Nanobody variants against an actinomycete mini-circle protein

The target is a mini-circle protein from actinomycetes, or possibly one domain of it. The site is made of helices and adjoining loops, and mixes hydrophobic and charged side chains. All structures and changes in binding described here are computed predictions, not laboratory measurements.

Target sequence: MHRREDRPVNELENLRRWLDDLRATVERKADGLTAEQLAARSTPPSSLSILGLVRHLAQMEHYWFVLTLSRADEPQLYVADGDWDAQFRDAVADQAVVDEAFETWRAVRVRADAVLDRLEPGDLEFVWDADDRTGSVRGALTQVLYEYARHAGHLDLLREAIDGQTGE

Starting nanobody: QVQLVESGGGVVQPGRSLRLSCAASGFTFDRYNSGWYRQAPGKQRELVASIFVALDTINYADSVKGRFTISRDNSKNTMYLQMNSLKPEDTAVYYCATQITVGDTSEYYWGQGTQVTVSS

Here is the predicted structure of the unmutated complex.
């Protein structure tokens, strides 16, 4: 059972608590698995794997919080020249690849939190592109939550197919 | 209370430069997000350039990147837009605006605008 034990006092705090809960879900769904299990495409014909999704979620946090919100002049993590499939294709059963993915994902979360920590609640209203639903602080944060929530559902099925674990 | 007054607009030939100024009273630019917007006839108002105070970042519309520069002088409580290499498509009424935050909500305050016309 996923519980909200703290009382949210504002929208920004509430959205950040959901993000932290979803990050914790990803940690739980990957816990205790071998490199082979993490890279397994356990729900054919899908090419999704737990490792691929960790790489993808690291890419999403980096893109929205580090590149988009903070305007860092840095390359994408796992996407080059518009090749989004590389996130999953290169998620191979190699302990070095696994270690790199989780180290990167956890590091990006720290960087993302440093960006989000600088925001005031009213900054959610800030818009840099009124014609784009993700062209605001609220829009970018909501997009990352959307990515996590959607892929948490994928992780549930991937994990169950590997070892029968169910639950959130 | 909160007031924003734009100046520096005019009629210029393509390829020329203009510098817009926005003098503020009732708030300070170093505390609140601010920016320049424009509205061409028959179009919606669009962001041109902004300063996001929380993250100390500057944003530009793609159509003006490399040609326009937003800046501010906090000692004069004035924000500027340096517009170089002007094109006919830059013709618009230019507005400065600031976002004043109260609690979890915010409200935009706008100047009256200054006309920029780029034509031969």

Residues are numbered sequentially along each chain, not by an antibody scheme. Each round alters the best design so far, called the parent.

Round 1 makes two changes in the binder's CDR2 loop, Ala54 to Gln and Leu55 to Tyr. Ala54 has a backbone hydrogen bond to target Arg118, and Leu55 rests against target Leu69, Val115, Arg118 and Leu119. The variant is predicted to bind worse and is dropped. It cannot be placed reliably on the target. The larger side chains may crowd this patch, but their effects cannot be separated.

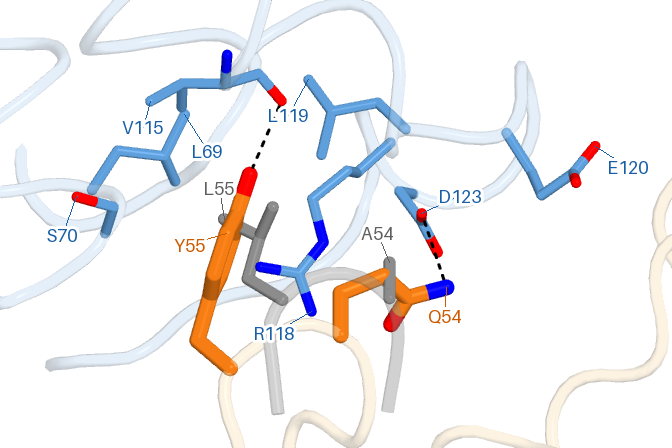
Ala54 to Gln and Leu55 to Tyr near target Leu69, Val115, Arg118 and Leu119, with old side chains gray, new ones orange and target residues blue. The close-ups each come from a single predicted structure, whose polar contacts are dashed; the text follows the consensus of the predictions, so the two can differ.

Round 2 changes binder Asp56 to Tyr in CDR2, where the aspartate only grazes target Arg118. The result is a large predicted loss, and the parent stays. No dependable bound structure emerges. Despite the slight contact, a negative charge near the arginine may be useful, or the ring may be too bulky.

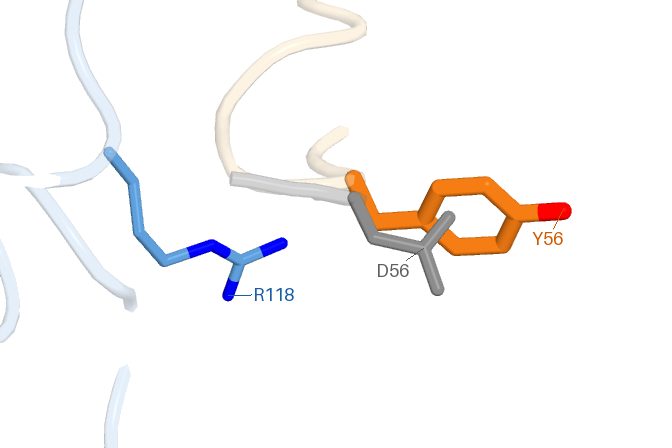
Asp56 to Tyr beside target Arg118.

Round 3 changes binder Thr57 to Val, at a CDR2 position lying against target Ser70 and Arg71. Predicted binding is essentially unchanged, so the parent is retained. Valine keeps both contacts, and binder Gln99 gains a hydrogen bond to the backbone of target Gly122. Threonine and valine are similar in shape, which suggests that the hydroxyl contributes little.

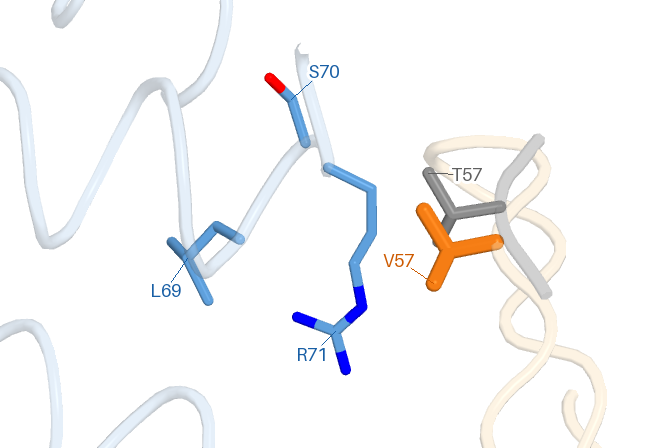
Thr57 to Val near target Leu69, Ser70 and Arg71.

In round 4, the change is Asn33 to Ser in the binder's CDR1, where the asparagine touches target Phe126. The variant is predicted to bind about as well as the parent and is not kept. Serine still reaches the ring. Binder Asn59 adds a hydrogen bond to the backbone of target Trp128, and binder Asp104 meets target Pro121, without evident benefit.

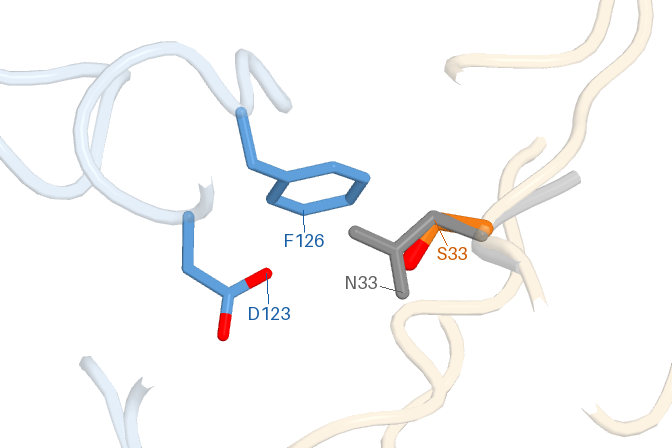
Asn33 to Ser near target Asp123 and Phe126.

Round 5 combines Phe52 to Ile with Asp56 to Ser in the binder's CDR2. Phe52 sits among target Leu119, Asp123, Phe126 and Val137, while Asp56 brushes target Arg118. Predicted binding is sharply reduced, and both changes are discarded. The variant's position on the target is uncertain. Loss of the ring, the charge or both could be responsible.

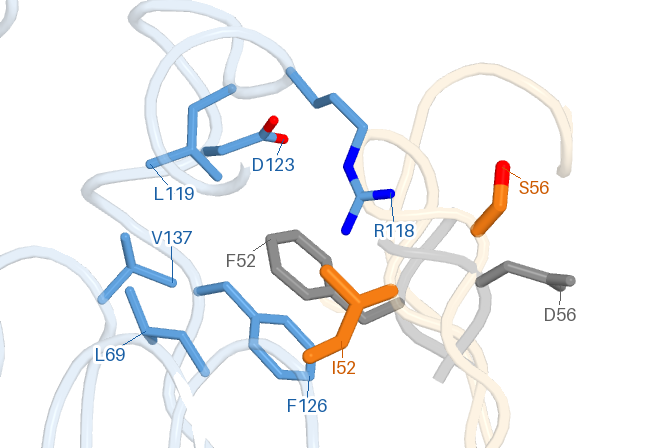
Phe52 to Ile and Asp56 to Ser with target Arg118, Leu119, Asp123, Phe126 and Val137.

Round 6 changes binder Ile58 to Thr in CDR2 and Asp104 to Gly in CDR3. Ile58 hardly reaches target Arg71, and Asp104 lies against target Asn10. There is no clear predicted gain or loss, and the parent stands. Thr58 remains marginal and Gly104 has no consistent contact, so neither original side chain seems essential.

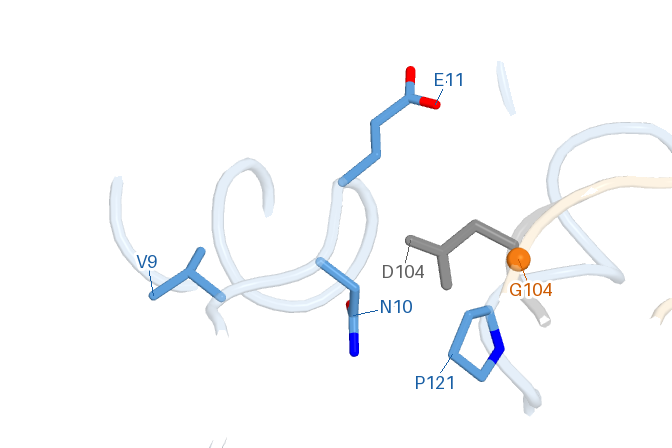
Asp104 to Gly near target Val9, Asn10, Glu11 and Pro121.

Round 7 changes binder Gly103 to Ala, at a CDR3 position in glancing contact with target Pro121 and Gly122. This is predicted to impair binding, and glycine is retained. There is no reliable complex whose contacts could explain the result. The loop may need a backbone shape that glycine adopts more easily.

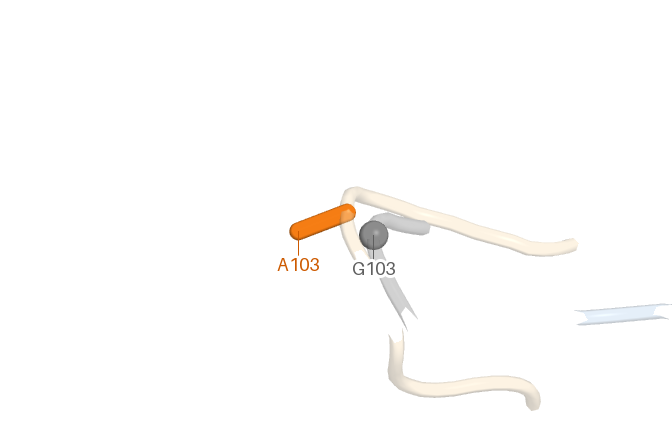
Gly103 to Ala, with no target residue close enough to be drawn.

Round 8 pairs binder Thr57 to Val with Gln99 to Leu in CDR3. Thr57 contacts target Ser70 and Arg71, whereas Gln99 only skims target Gly122, Glu125 and Phe126. The pair is predicted to improve binding, and the variant becomes the parent. Val57 keeps the same neighbors, and Leu99 settles against Glu125 and Phe126. Since Val57 alone made little difference, the gain probably reflects leucine's nonpolar contact with the ring, although Leu99 is not tested without Val57.

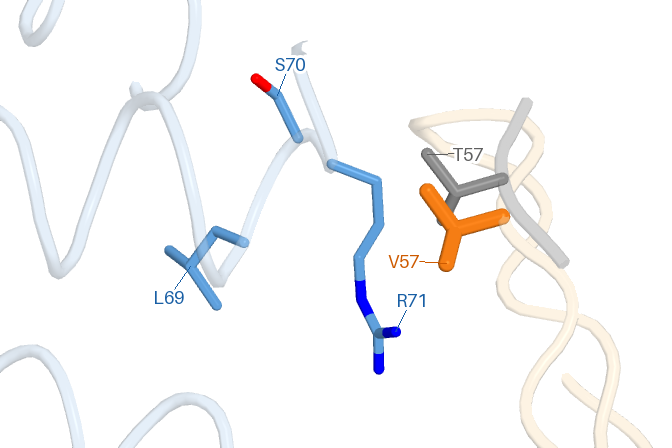
Thr57 to Val, one of the two changes, with target Leu69, Ser70 and Arg71.

Round 9 changes binder Ala54 to Ser, at the CDR2 position with a backbone hydrogen bond to target Arg118. Predicted binding is improved, and Ser54 joins Val57 and Leu99 in the parent. The serine forms a hydrogen bond to target Asp123. Its hydroxyl likely gives that carboxylate a partner while adding very little bulk.

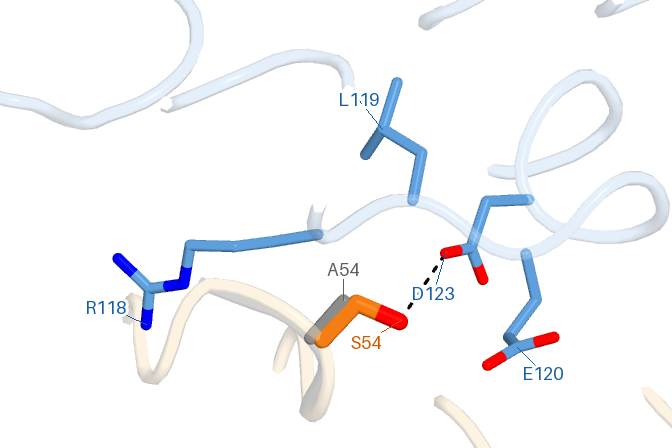
Ala54 to Ser near target Arg118, Leu119, Glu120 and Asp123.

Round 10 combines binder Asp56 to Tyr with Ser106 to Trp in CDR3. Asp56 lies at the fringe of target Arg118, and Ser106 rests on target Gly122 and Glu125. The variant is predicted to bind far worse and is set aside. Its bound arrangement is unresolved. Tyr56 gave a large predicted loss by itself in round 2, so little can be concluded about Trp106.

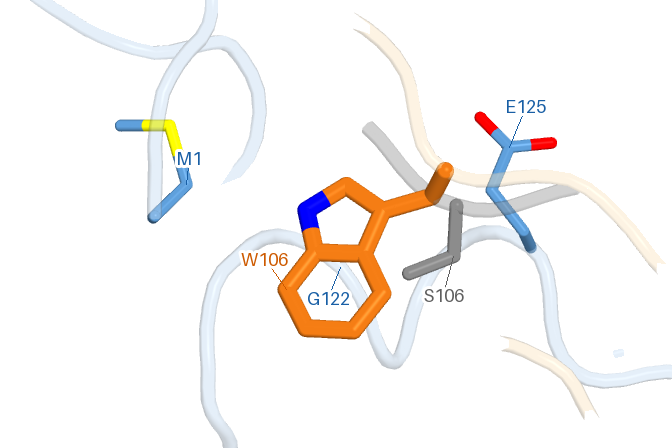
Ser106 to Trp with target Met1, Gly122 and Glu125.

Round 11 changes binder Ser106 to Ala, again replacing the serine next to target Gly122 and Glu125. The outcome is a predicted gain, and Ala106 is carried forward. Alanine keeps only the Gly122 contact, but binder Thr105 now hydrogen bonds to target Glu125, and binder Asp104 regains contact with target Asn10. Removing the hydroxyl may let CDR3 seat itself better, with the benefit arising at neighboring residues.

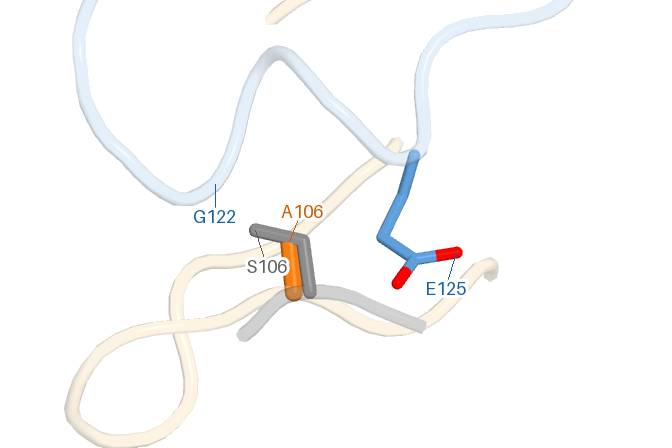
Ser106 to Ala beside target Gly122 and Glu125.

In round 12, binder Phe52 to Ile is made alone, replacing the ring that touches target Leu119, Asp123, Phe126 and Val137. Predicted binding falls steeply, so Phe52 remains. No trustworthy placement is obtained. Isoleucine is also hydrophobic, which suggests that this surface needs the reach and flat face of the ring as well.

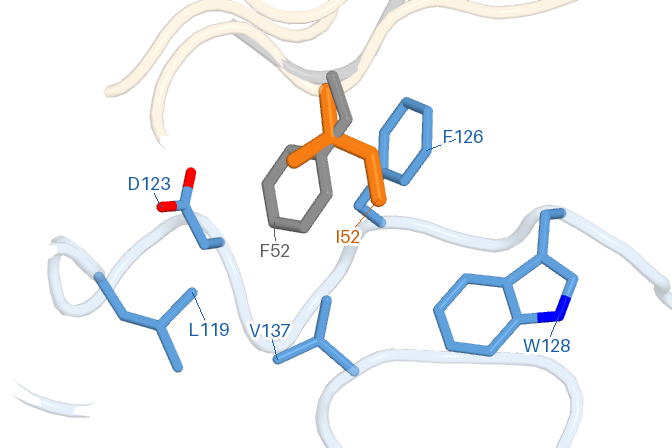
Phe52 to Ile among target Leu119, Asp123, Phe126, Trp128 and Val137.

Round 13 changes binder Ser54 to Val. In the parent, the serine hydrogen bonds to target Asp123 and has a backbone hydrogen bond to target Arg118. A large predicted loss follows, and serine is kept. Valine preserves the backbone bond and touches target Leu119, and binder Ala106 gains contact with target Glu125, but the bond to Asp123 is gone. The added packing apparently cannot offset having a branched, nonpolar group beside that carboxylate.

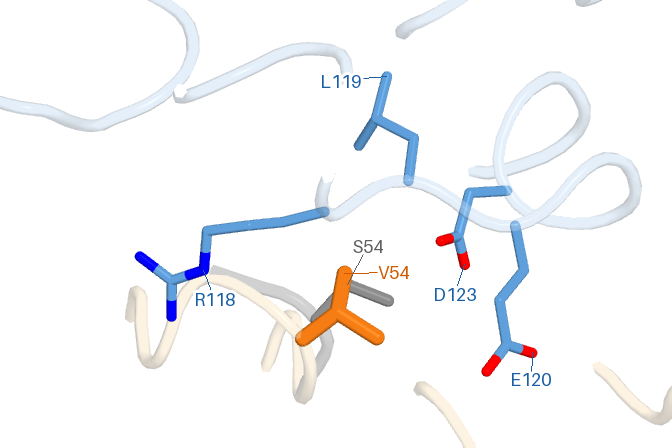
Ser54 to Val near target Arg118, Leu119, Glu120 and Asp123.

Round 14 changes Ile51 to Trp and Leu55 to Glu in the binder's CDR2. Ile51 makes slight contact with target Phe126, and Leu55 covers target Leu69, Val115, Arg118 and Leu119. The pair is predicted to impair binding severely and is dropped. New contacts cannot be assigned with confidence. A charge on a largely hydrophobic patch could be costly, as could a bulky tryptophan at the base of the loop.

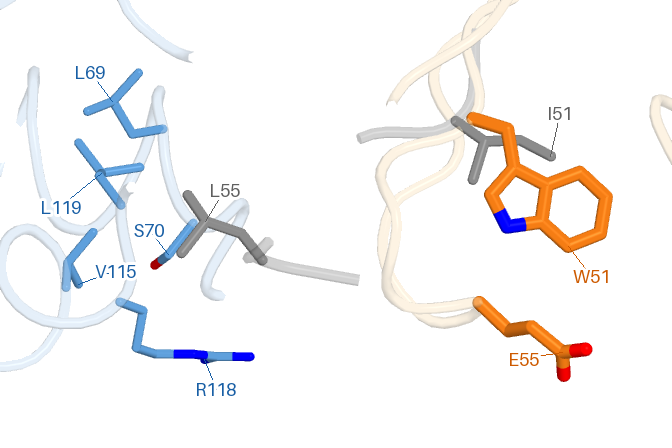
Ile51 to Trp and Leu55 to Glu, overlaid on the parent's pose, with target Leu69, Val115, Arg118 and Leu119.

Round 15 changes binder Phe52 to Tyr and Leu55 to Phe. Both original residues touch target Leu119, with Phe52 extending to target Asp123, Phe126 and Val137, and Leu55 to target Leu69, Val115 and Arg118. Predicted binding is greatly reduced, leaving the parent in place. The variant finds no well-defined position. There may be too little room for the added hydroxyl or the new ring, but neither is tested alone.

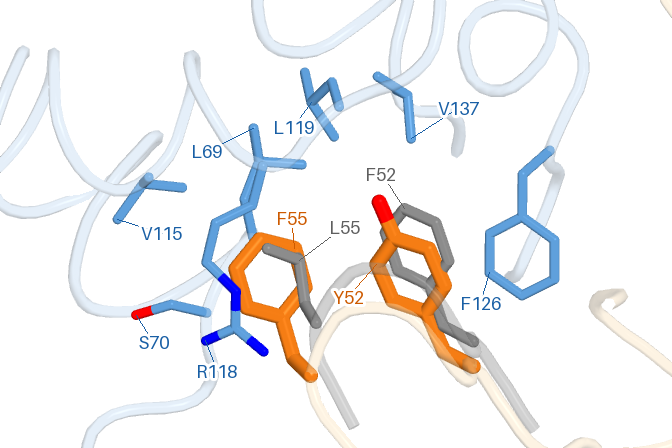
Phe52 to Tyr and Leu55 to Phe with target Leu69, Val115, Leu119, Phe126 and Val137.

The best design overall is the one made in round 11. It carries Ala54 to Ser, Thr57 to Val, Gln99 to Leu and Ser106 to Ala, and is predicted to bind far better than the start, with a confidently modelled interface.

Final nanobody: QVQLVESGGGVVQPGRSLRLSCAASGFTFDRYNSGWYRQAPGKQRELVASIFVSLDVINYADSVKGRFTISRDNSKNTMYLQMNSLKPEDTAVYYCATLITVGDTAEYYWGQGTQVTVSS

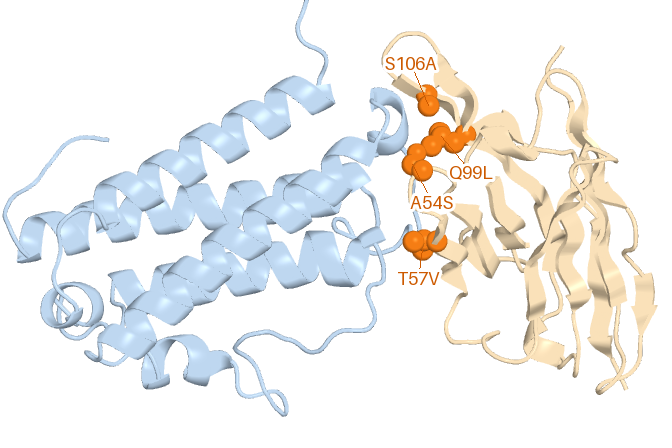
The whole final complex, with the target pale blue, the binder pale orange and side chains that differ from the start as orange spheres.

For this target, the predictions favor an interface centered on CDR2. Binder Phe52 supplies an aromatic ring against target Leu119, Phe126 and Val137, and binder Leu55 an aliphatic side chain against target Leu69, Val115 and Leu119, though Leu55 is only ever replaced alongside another change. Binder position 54 does best with a small hydrogen bond donor for target Asp123. An acid appears to suit position 56, which forms a salt bridge with target Arg118 in the final complex. Binder Asn33 and Ser50 also meet target Phe126, and binder Leu47 and Asn59 meet target Trp128.

In CDR3, the predictions favor leucine at 99 against target Glu125 and Phe126, glycine at 103, and alanine at 106 against target Gly122. The substitutions tried at binder positions 33, 57, 58 and 104 are tolerated. The clearest things to avoid are isoleucine at 52, valine at 54, tyrosine at 56 and alanine at 103. Paired changes also argue, less firmly, against aromatic or acidic residues at 55.